# Design review: an antibody Fv against a cyanovirin-N domain protein

The surface that the binder covered on the target, a cyanovirin-N domain-containing protein from Marasmiineae, had two neighboring parts. One was a mostly polar helix with an exposed phenylalanine, together with the loop following it. The other was a stretch of strands and loop rich in aliphatic side chains.

Target sequence: MKSTTTLLASILAFAVGAAVGDNCNVPLIYCGHSLIAKGKYQPQIDQCLFDNNHPTLDNGQSVLFGCIGGTNGVIQFLQDCGTGRCMDNGNGKNDTCF

Starting Fv: VH: QVQLQHSGGGLEQPGGSLRISCAASGFTFRHYATSWVRQAPGKGLQWVSTISGRGGRTHYADSVRGRFTVSRDTSKNMVYLQMNSLRVEDTALYYCVKGGSALKFWGQGTLVTVSS VL: DIQMTQSPATLSVSPGETVTLSCRASQSDLYFKAWYRHKAGQAPMILVSGLLRRESGAPARFSGSGYGTEFTLTITSLQSEDFAVYYCLQSSGDLKTFGQGTKVEVK

Backbone model:
Amino acid sequence: MKSTTTLLASILAFAVGAAVGDNCNVPLIYCGHSLIAKGKYQPQIDQCLFDNNHPTLDNGQSVLFGCIGGTNGVIQFLQDCGTGRCMDNGNGKNDTCF
Amino acid sequence: QVQLQHSGGGLEQPGGSLRISCAASGFTFRHYATSWVRQAPGKGLQWVSTISGRGGRTHYADSVRGRFTVSRDTSKNMVYLQMNSLRVEDTALYYCVKGGSALKFWGQGTLVTVSS
Amino acid sequence: DIQMTQSPATLSVSPGETVTLSCRASQSDLYFKAWYRHKAGQAPMILVSGLLRRESGAPARFSGSGYGTEFTLTITSLQSEDFAVYYCLQSSGDLKTFGQGTKVEVK
């Protein structure tokens, strides 16, 4: 079908991401520590921090990431809350800085 | 602080090739994701291409895919845009931009002119 | 493909006025947003980003707001340097889309 054909190149780029165990939910926002608890997100977190030249004092646990979705649960860097200042607000809700 | 130095702009004919480059300094880490953004005369900003920091994965706007190649030399903190099969509509000021998602750190740009 | 539509295309205002610029995305499930001020002859300057938080170095008169497909930039008390073109951006991983621009010019 057309969606399969259209996504083949894009899916291959995202499908290589071995960092996605349990998929995050679009369009939720997650603390790094919430993603780590959810699945094997540390490699994606590291890539996001690296791409943004962002120090990794706590392995990105206090950084907010947006769930972009797809079959691999791709994430993107949004905001650093500061160490210990990222709150997991529970299932179905966006995490926030405090 | 962050410094982005452009080089390699100039004049080419349609169908020709040109390579432009960007040198970065003042970063704490040398593997920032880098984007190229251009602005044609009288037009708005247009994203062209991105190379990720680690892994070096590349992405391209539809208008340049297959003609342009982004690459880097991390030992020299350099990013390159190889532009092949140039068209008149590729005429623009080309910015090298670092900052991942935010496109935060912009160079001053280098002019590429494509005309007969 | 994400489409980004800015409004208005051109805005004629006097110094000291407060204005709101709008951007609408064709897709609602992306959170990363940004606004840029682009003065002729200079590189674009980022004003707000991510969850529309003001960037360090951006004047306090700039603020971002919005949810879903629509987001705004508000500029209180326009200064002479604010007569420029403004661009919104939405980012999806490594893919980025700018709006077409809003020109803010002196009345």

Every structure and every effect on binding described here was computed, and none was measured. Residues are numbered sequentially along each chain, without an antibody numbering scheme.

At the start, the heavy chain met target Gln47, Phe50, Asp51, Asn52 and Asn53, while the light chain met target Pro27, Ile29, Gln76, Leu78 and Gln79. Each candidate was built on and compared with the reference, the best design up to that point.

## 1. Light-chain Phe32Val

Light-chain Phe32, in CDR-L1, rested against target Gln76 and Leu78. The predicted effect of Phe32Val on affinity was detrimental, and the starting design remained the reference. The candidate could not be placed reliably on the target. A short, branched valine probably could not fill the space the ring had occupied.

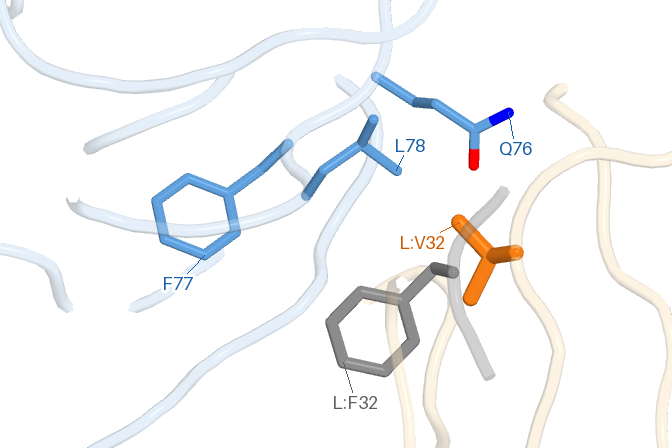
Light-chain Phe32Val near target Gln76, Phe77 and Leu78, with the old side chain gray, the new one orange and target residues blue. The close-ups each come from a single predicted structure, whose polar contacts are dashed; only those that persist from model to model count as bonds in the text.

## 2. Heavy-chain Thr28Leu/Gly99His

Heavy-chain Thr28, in CDR-H1, had no consistent contact, and Gly99, in CDR-H3, grazed target Asp51. For this variant, modelled binding weakened, so neither mutation was kept. No dependable binding mode emerged. Histidine may have crowded the loop where glycine had fitted, but the two mutations were not separated.

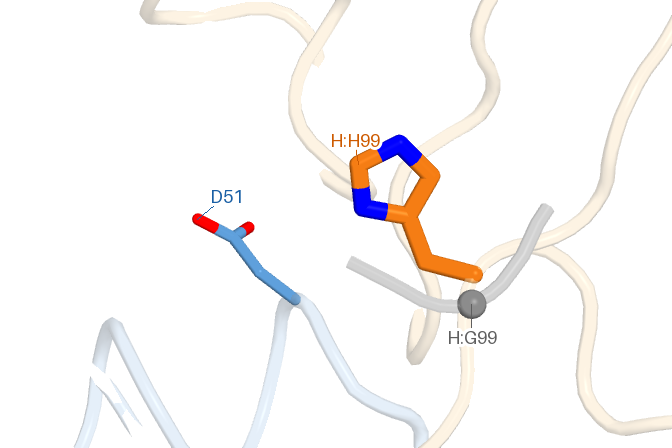
Heavy-chain Gly99His beside target Asp51, with the variant superimposed on the reference pose.

## 3. Heavy-chain Arg54Gly/light-chain Phe32Val

Heavy-chain Arg54, in CDR-H2, touched target Gln47 and Phe50 and made a backbone hydrogen bond with the former, while light-chain Phe32 lay against target Gln76 and Leu78. The variant lost predicted affinity and was dropped. Its placement was uncertain. Phe32Val had already been harmful alone, so the part played by Arg54Gly remained unknown.

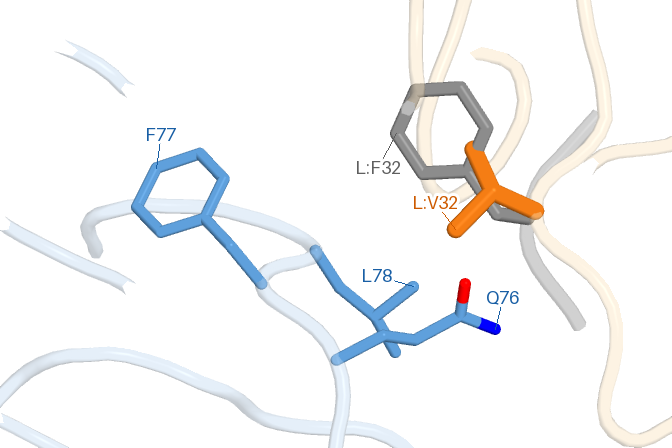
Light-chain Phe32Val near target Gln76, Phe77 and Leu78, with the variant superimposed on the reference pose.

## 4. Heavy-chain Ala102Asn

Heavy-chain Ala102, in CDR-H3, made no lasting contact with the target. The computed effect of Ala102Asn on affinity was strongly beneficial, and this candidate became the reference.

The asparagine lay against target Asn52 and formed a backbone hydrogen bond with target Asn53. Elsewhere, heavy-chain Phe105 reached target Asn53 and light-chain Tyr31 reached target Ile68, while heavy-chain Arg54 left target Phe50. A small amide, able to donate and accept hydrogen bonds, plausibly suited this polar end of the helix and helped both chains settle.

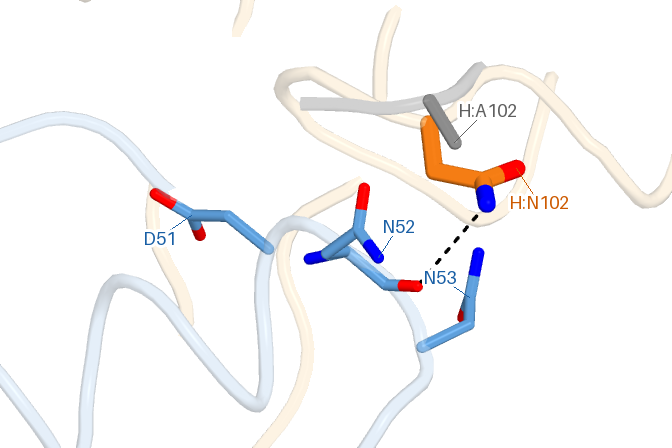
Heavy-chain Ala102Asn near target Asp51, Asn52 and Asn53, with the earlier binder superimposed on the new pose.

## 5. Heavy-chain Asn102Ile

Asn102Ile replaced the heavy-chain asparagine that contacted target Asn52 and Asn53. Predicted binding strength shrank sharply, and asparagine stayed.

Isoleucine touched target Asn52 and Phe77 and made a backbone hydrogen bond with the former. However, heavy-chain Phe105 left target Asn53, light-chain Phe32 stopped packing against target Gln76, and light-chain Leu51 lost its main-chain bond with target Leu78. A branched hydrophobic residue here apparently disturbed the fit of both chains.

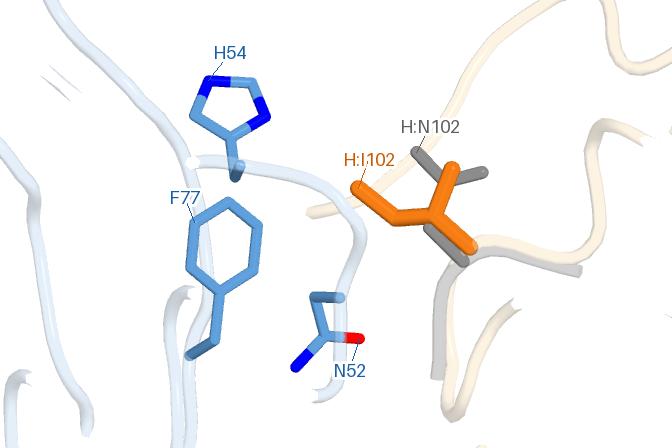
Heavy-chain Asn102Ile near target Asn52, His54 and Phe77, with the earlier binder superimposed on the new pose.

## 6. Light-chain Leu30Gln/Tyr31Gln

In CDR-L1, light-chain Leu30 covered target Pro27 and Ile29, and light-chain Tyr31 met target Ile68. The variant was predicted to lose a great deal of affinity and was set aside. It yielded no trustworthy pose. Two polar glutamines were probably poor partners for this hydrophobic patch, though either could have caused the loss.

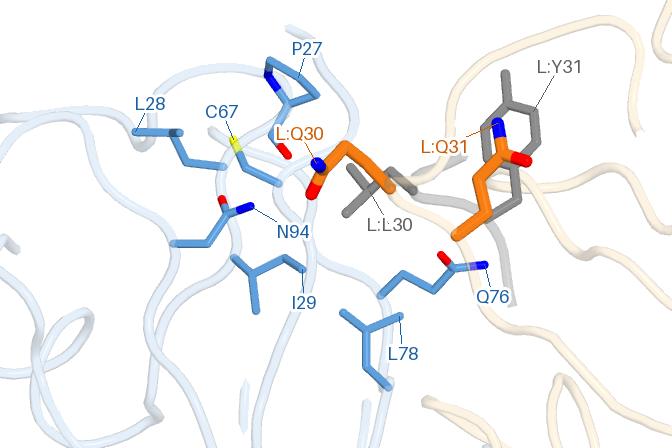
Light-chain Leu30Gln/Tyr31Gln with target residues including Pro27, Ile29, Gln76 and Leu78.

## 7. Heavy-chain Tyr32His/Phe105Leu/light-chain Leu30Ile

Heavy-chain Tyr32, in CDR-H1, touched target Phe50, heavy-chain Phe105, in CDR-H3, touched target Asn53, and light-chain Leu30 touched target Pro27 and Ile29. The expected effect on affinity was strongly detrimental, and the reference stood. The complex was too uncertain for its contacts to be read. Reshaping three packing residues at once may have loosened the fit, but none could be blamed individually.

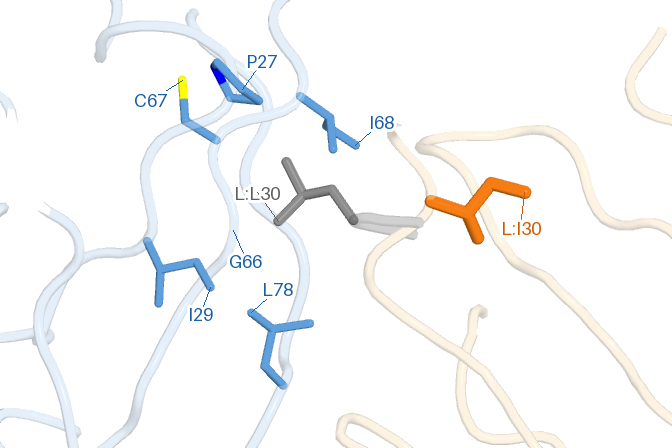
Light-chain Leu30Ile with target residues including Pro27, Ile29, Ile68 and Leu78.

## 8. Heavy-chain Tyr32Gln

Tyr32Gln removed the heavy-chain ring that lay against target Phe50. For this variant, computed binding strength fell, and tyrosine was retained.

Glutamine packed against target Phe50 and Asp51 and hydrogen-bonded to their backbones and to target Asn53. Meanwhile, heavy-chain Lys98 and Asn102 lost their hydrogen bonds with target Asn53. The new bonds seemed to come at the expense of more valuable ones from CDR-H3.

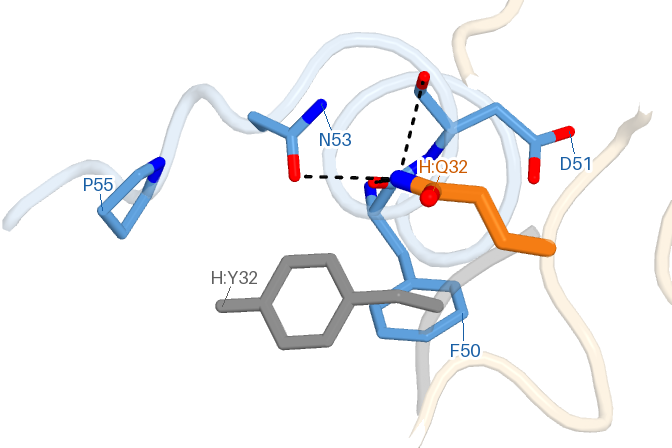
Heavy-chain Tyr32Gln near target Phe50, Asp51, Asn53 and Pro55.

## 9. Heavy-chain His31Lys/light-chain Asp94Asn

Heavy-chain His31, in CDR-H1, leaned on target Phe50, while light-chain Asp94, in CDR-L3, had no regular target partner. The variant gained predicted affinity and became the reference.

Lysine kept the contact with target Phe50, the new asparagine stayed unengaged, and light-chain Phe32 lost a backbone hydrogen bond with target Gln76. These contacts did not explain the gain. Lysine can lie favorably over an aromatic ring, and both mutations made the binder more positive, but neither possibility was isolated.

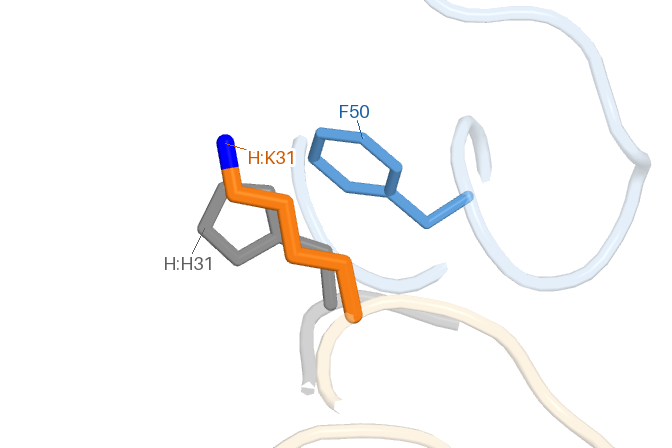
Heavy-chain His31Lys beside target Phe50.

## 10. Heavy-chain Asn102Ala/light-chain Ser92Asn

Heavy-chain Asn102 packed against target Asn52 and had backbone hydrogen bonds with target Asn52 and Asn53. Light-chain Ser92, in CDR-L3, skimmed target Ile68 and Gln76. The modelled effect on affinity was strongly detrimental, and the candidate was discarded.

Alanine hardly reached the two target asparagines, heavy-chain Phe105 left target Asn53, and light-chain Asn92 remained peripheral. Backbone hydrogen bonds gained elsewhere with target Asp51, Asn52 and Gln76 did not compensate. Given candidates 4 and 5, removing heavy-chain Asn102 was the likely cause.

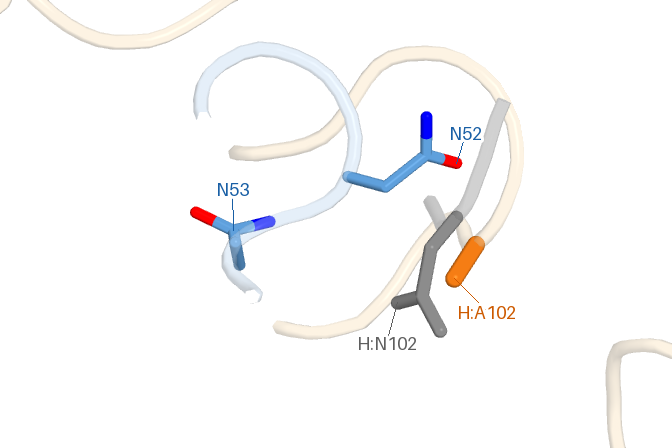
Heavy-chain Asn102Ala near target Asn52 and Asn53.

## 11. Light-chain Tyr31Phe/Arg53Ile/Ser92Asn

In this reference, light-chain Tyr31 only brushed target Gln76. Light-chain Arg53, in CDR-L2, rested on target Gln79, and light-chain Ser92 skimmed target Ile68 and Gln76. Predicted binding strength grew, and all three mutations entered the reference.

Light-chain Phe31 nestled among target Pro27, Gly66, Ile68 and Leu78, and both it and light-chain Phe32 gained backbone hydrogen bonds with target Gln76. Light-chain Ile53 and Asn92 kept their predecessors' contacts, while light-chain Leu51 left target Gln79. Losing the hydroxyl may have let the ring sit deeper in the hydrophobic patch, although Tyr31Phe was never tested alone.

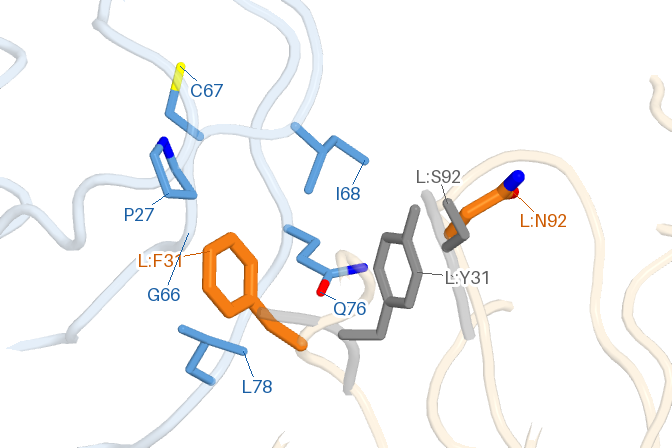
Light-chain Tyr31Phe/Ser92Asn with target residues including Pro27, Gly66, Ile68, Gln76 and Leu78.

## 12. Light-chain Asp29Leu/Leu95Ser

Neither light-chain Asp29, in CDR-L1, nor light-chain Leu95, in CDR-L3, consistently touched the target. The variant roughly kept its predicted affinity, and the reference was unchanged.

Both new residues also stayed unengaged, which probably explained the tolerance. Light-chain Leu30 and Phe32 gained packing against target Ile68 and Gln76 respectively, while light-chain Phe31 lost its hydrogen bond with target Gln76.

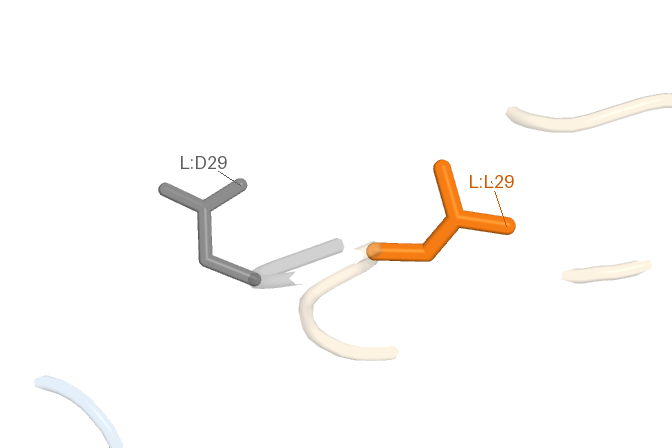
Light-chain Asp29Leu, with the earlier binder superimposed on the new pose and no target residue close enough to draw.

## 13. Heavy-chain Gly55Asp/light-chain Phe32Met

Heavy-chain Gly55, in CDR-H2, had no stable contact, and light-chain Phe32 made a backbone hydrogen bond with target Gln76. The predicted effect on affinity was strongly detrimental, so neither mutation was carried forward.

Aspartate formed a backbone hydrogen bond with target Gln47, and its CDR-H2 neighbors gained contacts with target Gln47 and Asp51. Methionine kept the bond with target Gln76 and packed against it, but light-chain Phe31 lost its contacts with target Pro27, Gly66 and Gln76. The missing ring may have braced its neighbor, or the CDR-H2 change may have shifted the binder.

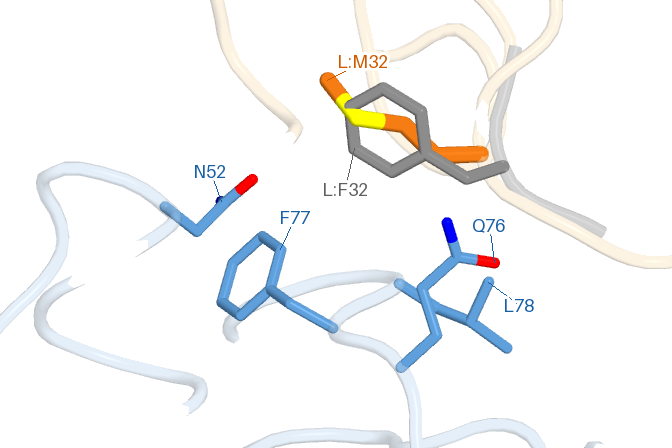
Light-chain Phe32Met near target Asn52, Gln76, Phe77 and Leu78.

## 14. Heavy-chain Tyr32Phe/Ser101Arg

Heavy-chain Tyr32 lay against target Phe50. Heavy-chain Ser101, in CDR-H3, shared a main-chain hydrogen bond with target Asp51 and also bonded to target Asn52. For this variant, computed binding strength dropped steeply, and the reference held. No reliable arrangement was found. Arginine was plausibly too bulky for the serine's site, though the lost tyrosine hydroxyl could also have mattered.

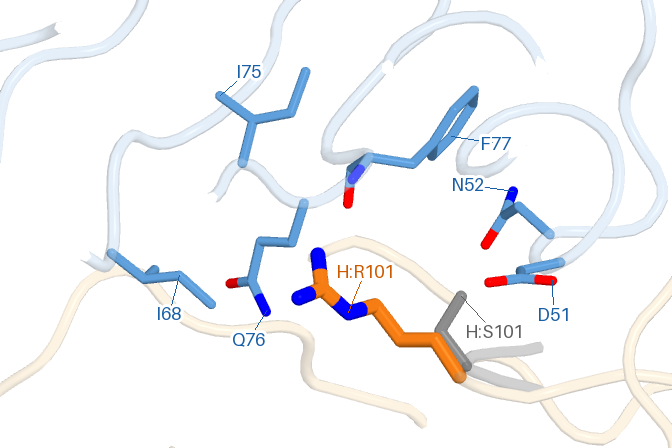
Heavy-chain Ser101Arg with target residues including Asp51, Asn52 and Phe77, the variant superimposed on the reference pose.

## 15. Heavy-chain Lys104Arg/light-chain Phe31Ile

Heavy-chain Lys104, in CDR-H3, grazed target Asn53. Light-chain Phe31 covered target Pro27, Gly66, Ile68 and Leu78 and made a backbone hydrogen bond with target Gln76. The variant showed a large loss of predicted affinity and was not kept. Its position on the target was unresolved. Isoleucine probably could not replace the broad, flat ring, but a contribution from Lys104Arg was not excluded.

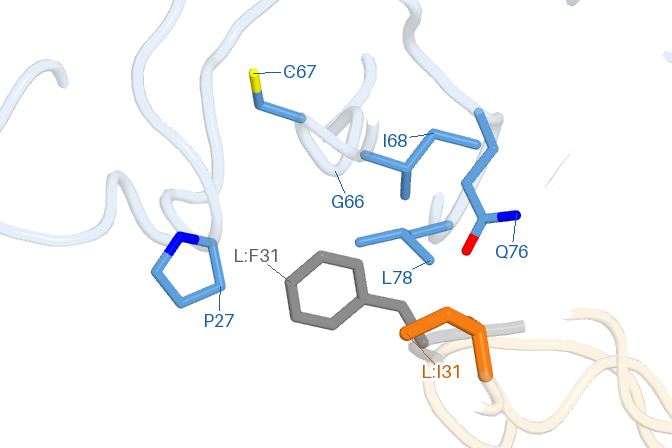
Light-chain Phe31Ile with target residues including Pro27, Gly66, Ile68 and Leu78, the variant superimposed on the reference pose.

## The resulting design

Candidate 11 was the best overall: VH: QVQLQHSGGGLEQPGGSLRISCAASGFTFRKYATSWVRQAPGKGLQWVSTISGRGGRTHYADSVRGRFTVSRDTSKNMVYLQMNSLRVEDTALYYCVKGGSNLKFWGQGTLVTVSS VL: DIQMTQSPATLSVSPGETVTLSCRASQSDLFFKAWYRHKAGQAPMILVSGLLIRESGAPARFSGSGYGTEFTLTITSLQSEDFAVYYCLQSNGNLKTFGQGTKVEVK

It carried heavy-chain His31Lys/Ala102Asn and light-chain Tyr31Phe/Arg53Ile/Ser92Asn/Asp94Asn. Its predicted binding was far better than that of the starting design, with moderate confidence in the modelled interface.

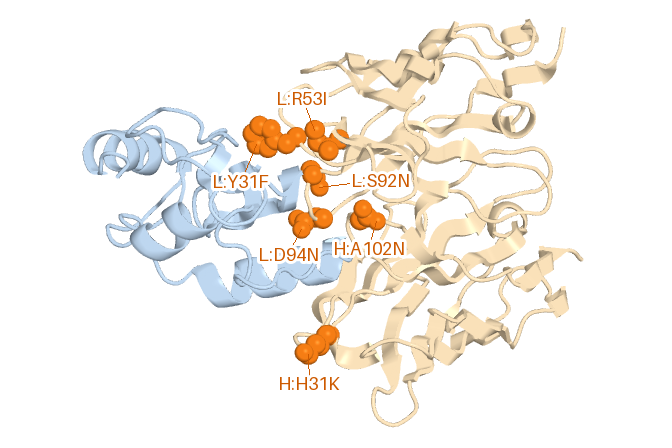
The final complex, with the target pale blue, the binder pale orange and side chains that differ from the start as orange spheres.

## What the target wants from a binder

At target Asp51, Asn52 and Asn53, the predictions favored a CDR-H3 rich in hydrogen bonds, with compact residues at its center. Heavy-chain Asn102 had the clearest support, beating both alanine and isoleucine. Heavy-chain Lys98, Gly100 and Ser101 completed the network, with Phe105 packed alongside. Heavy-chain Lys31 and Tyr32 covered target Phe50, and heavy-chain Ala33 met target Asp51.

On the strands, the predictions favored a hydrophobic CDR-L1 with phenylalanine at light-chain positions 31 and 32, although the evidence for position 31 came only from combined mutations. Light-chain Leu51 and Ile53 lay against target Leu78 and Gln79, and backbone hydrogen bonds tied the light chain to target Gln76 and Leu78.

The predictions disfavored valine at light-chain position 32 and glutamine at heavy-chain position 32. Combined mutations argued, less directly, against bulky residues at heavy-chain positions 99 and 101 and against glutamines over the hydrophobic patch. New contacts did not improve predicted binding when they came with the loss of CDR-H3's hold on target Asn53 or of the snug packing of light-chain Phe31.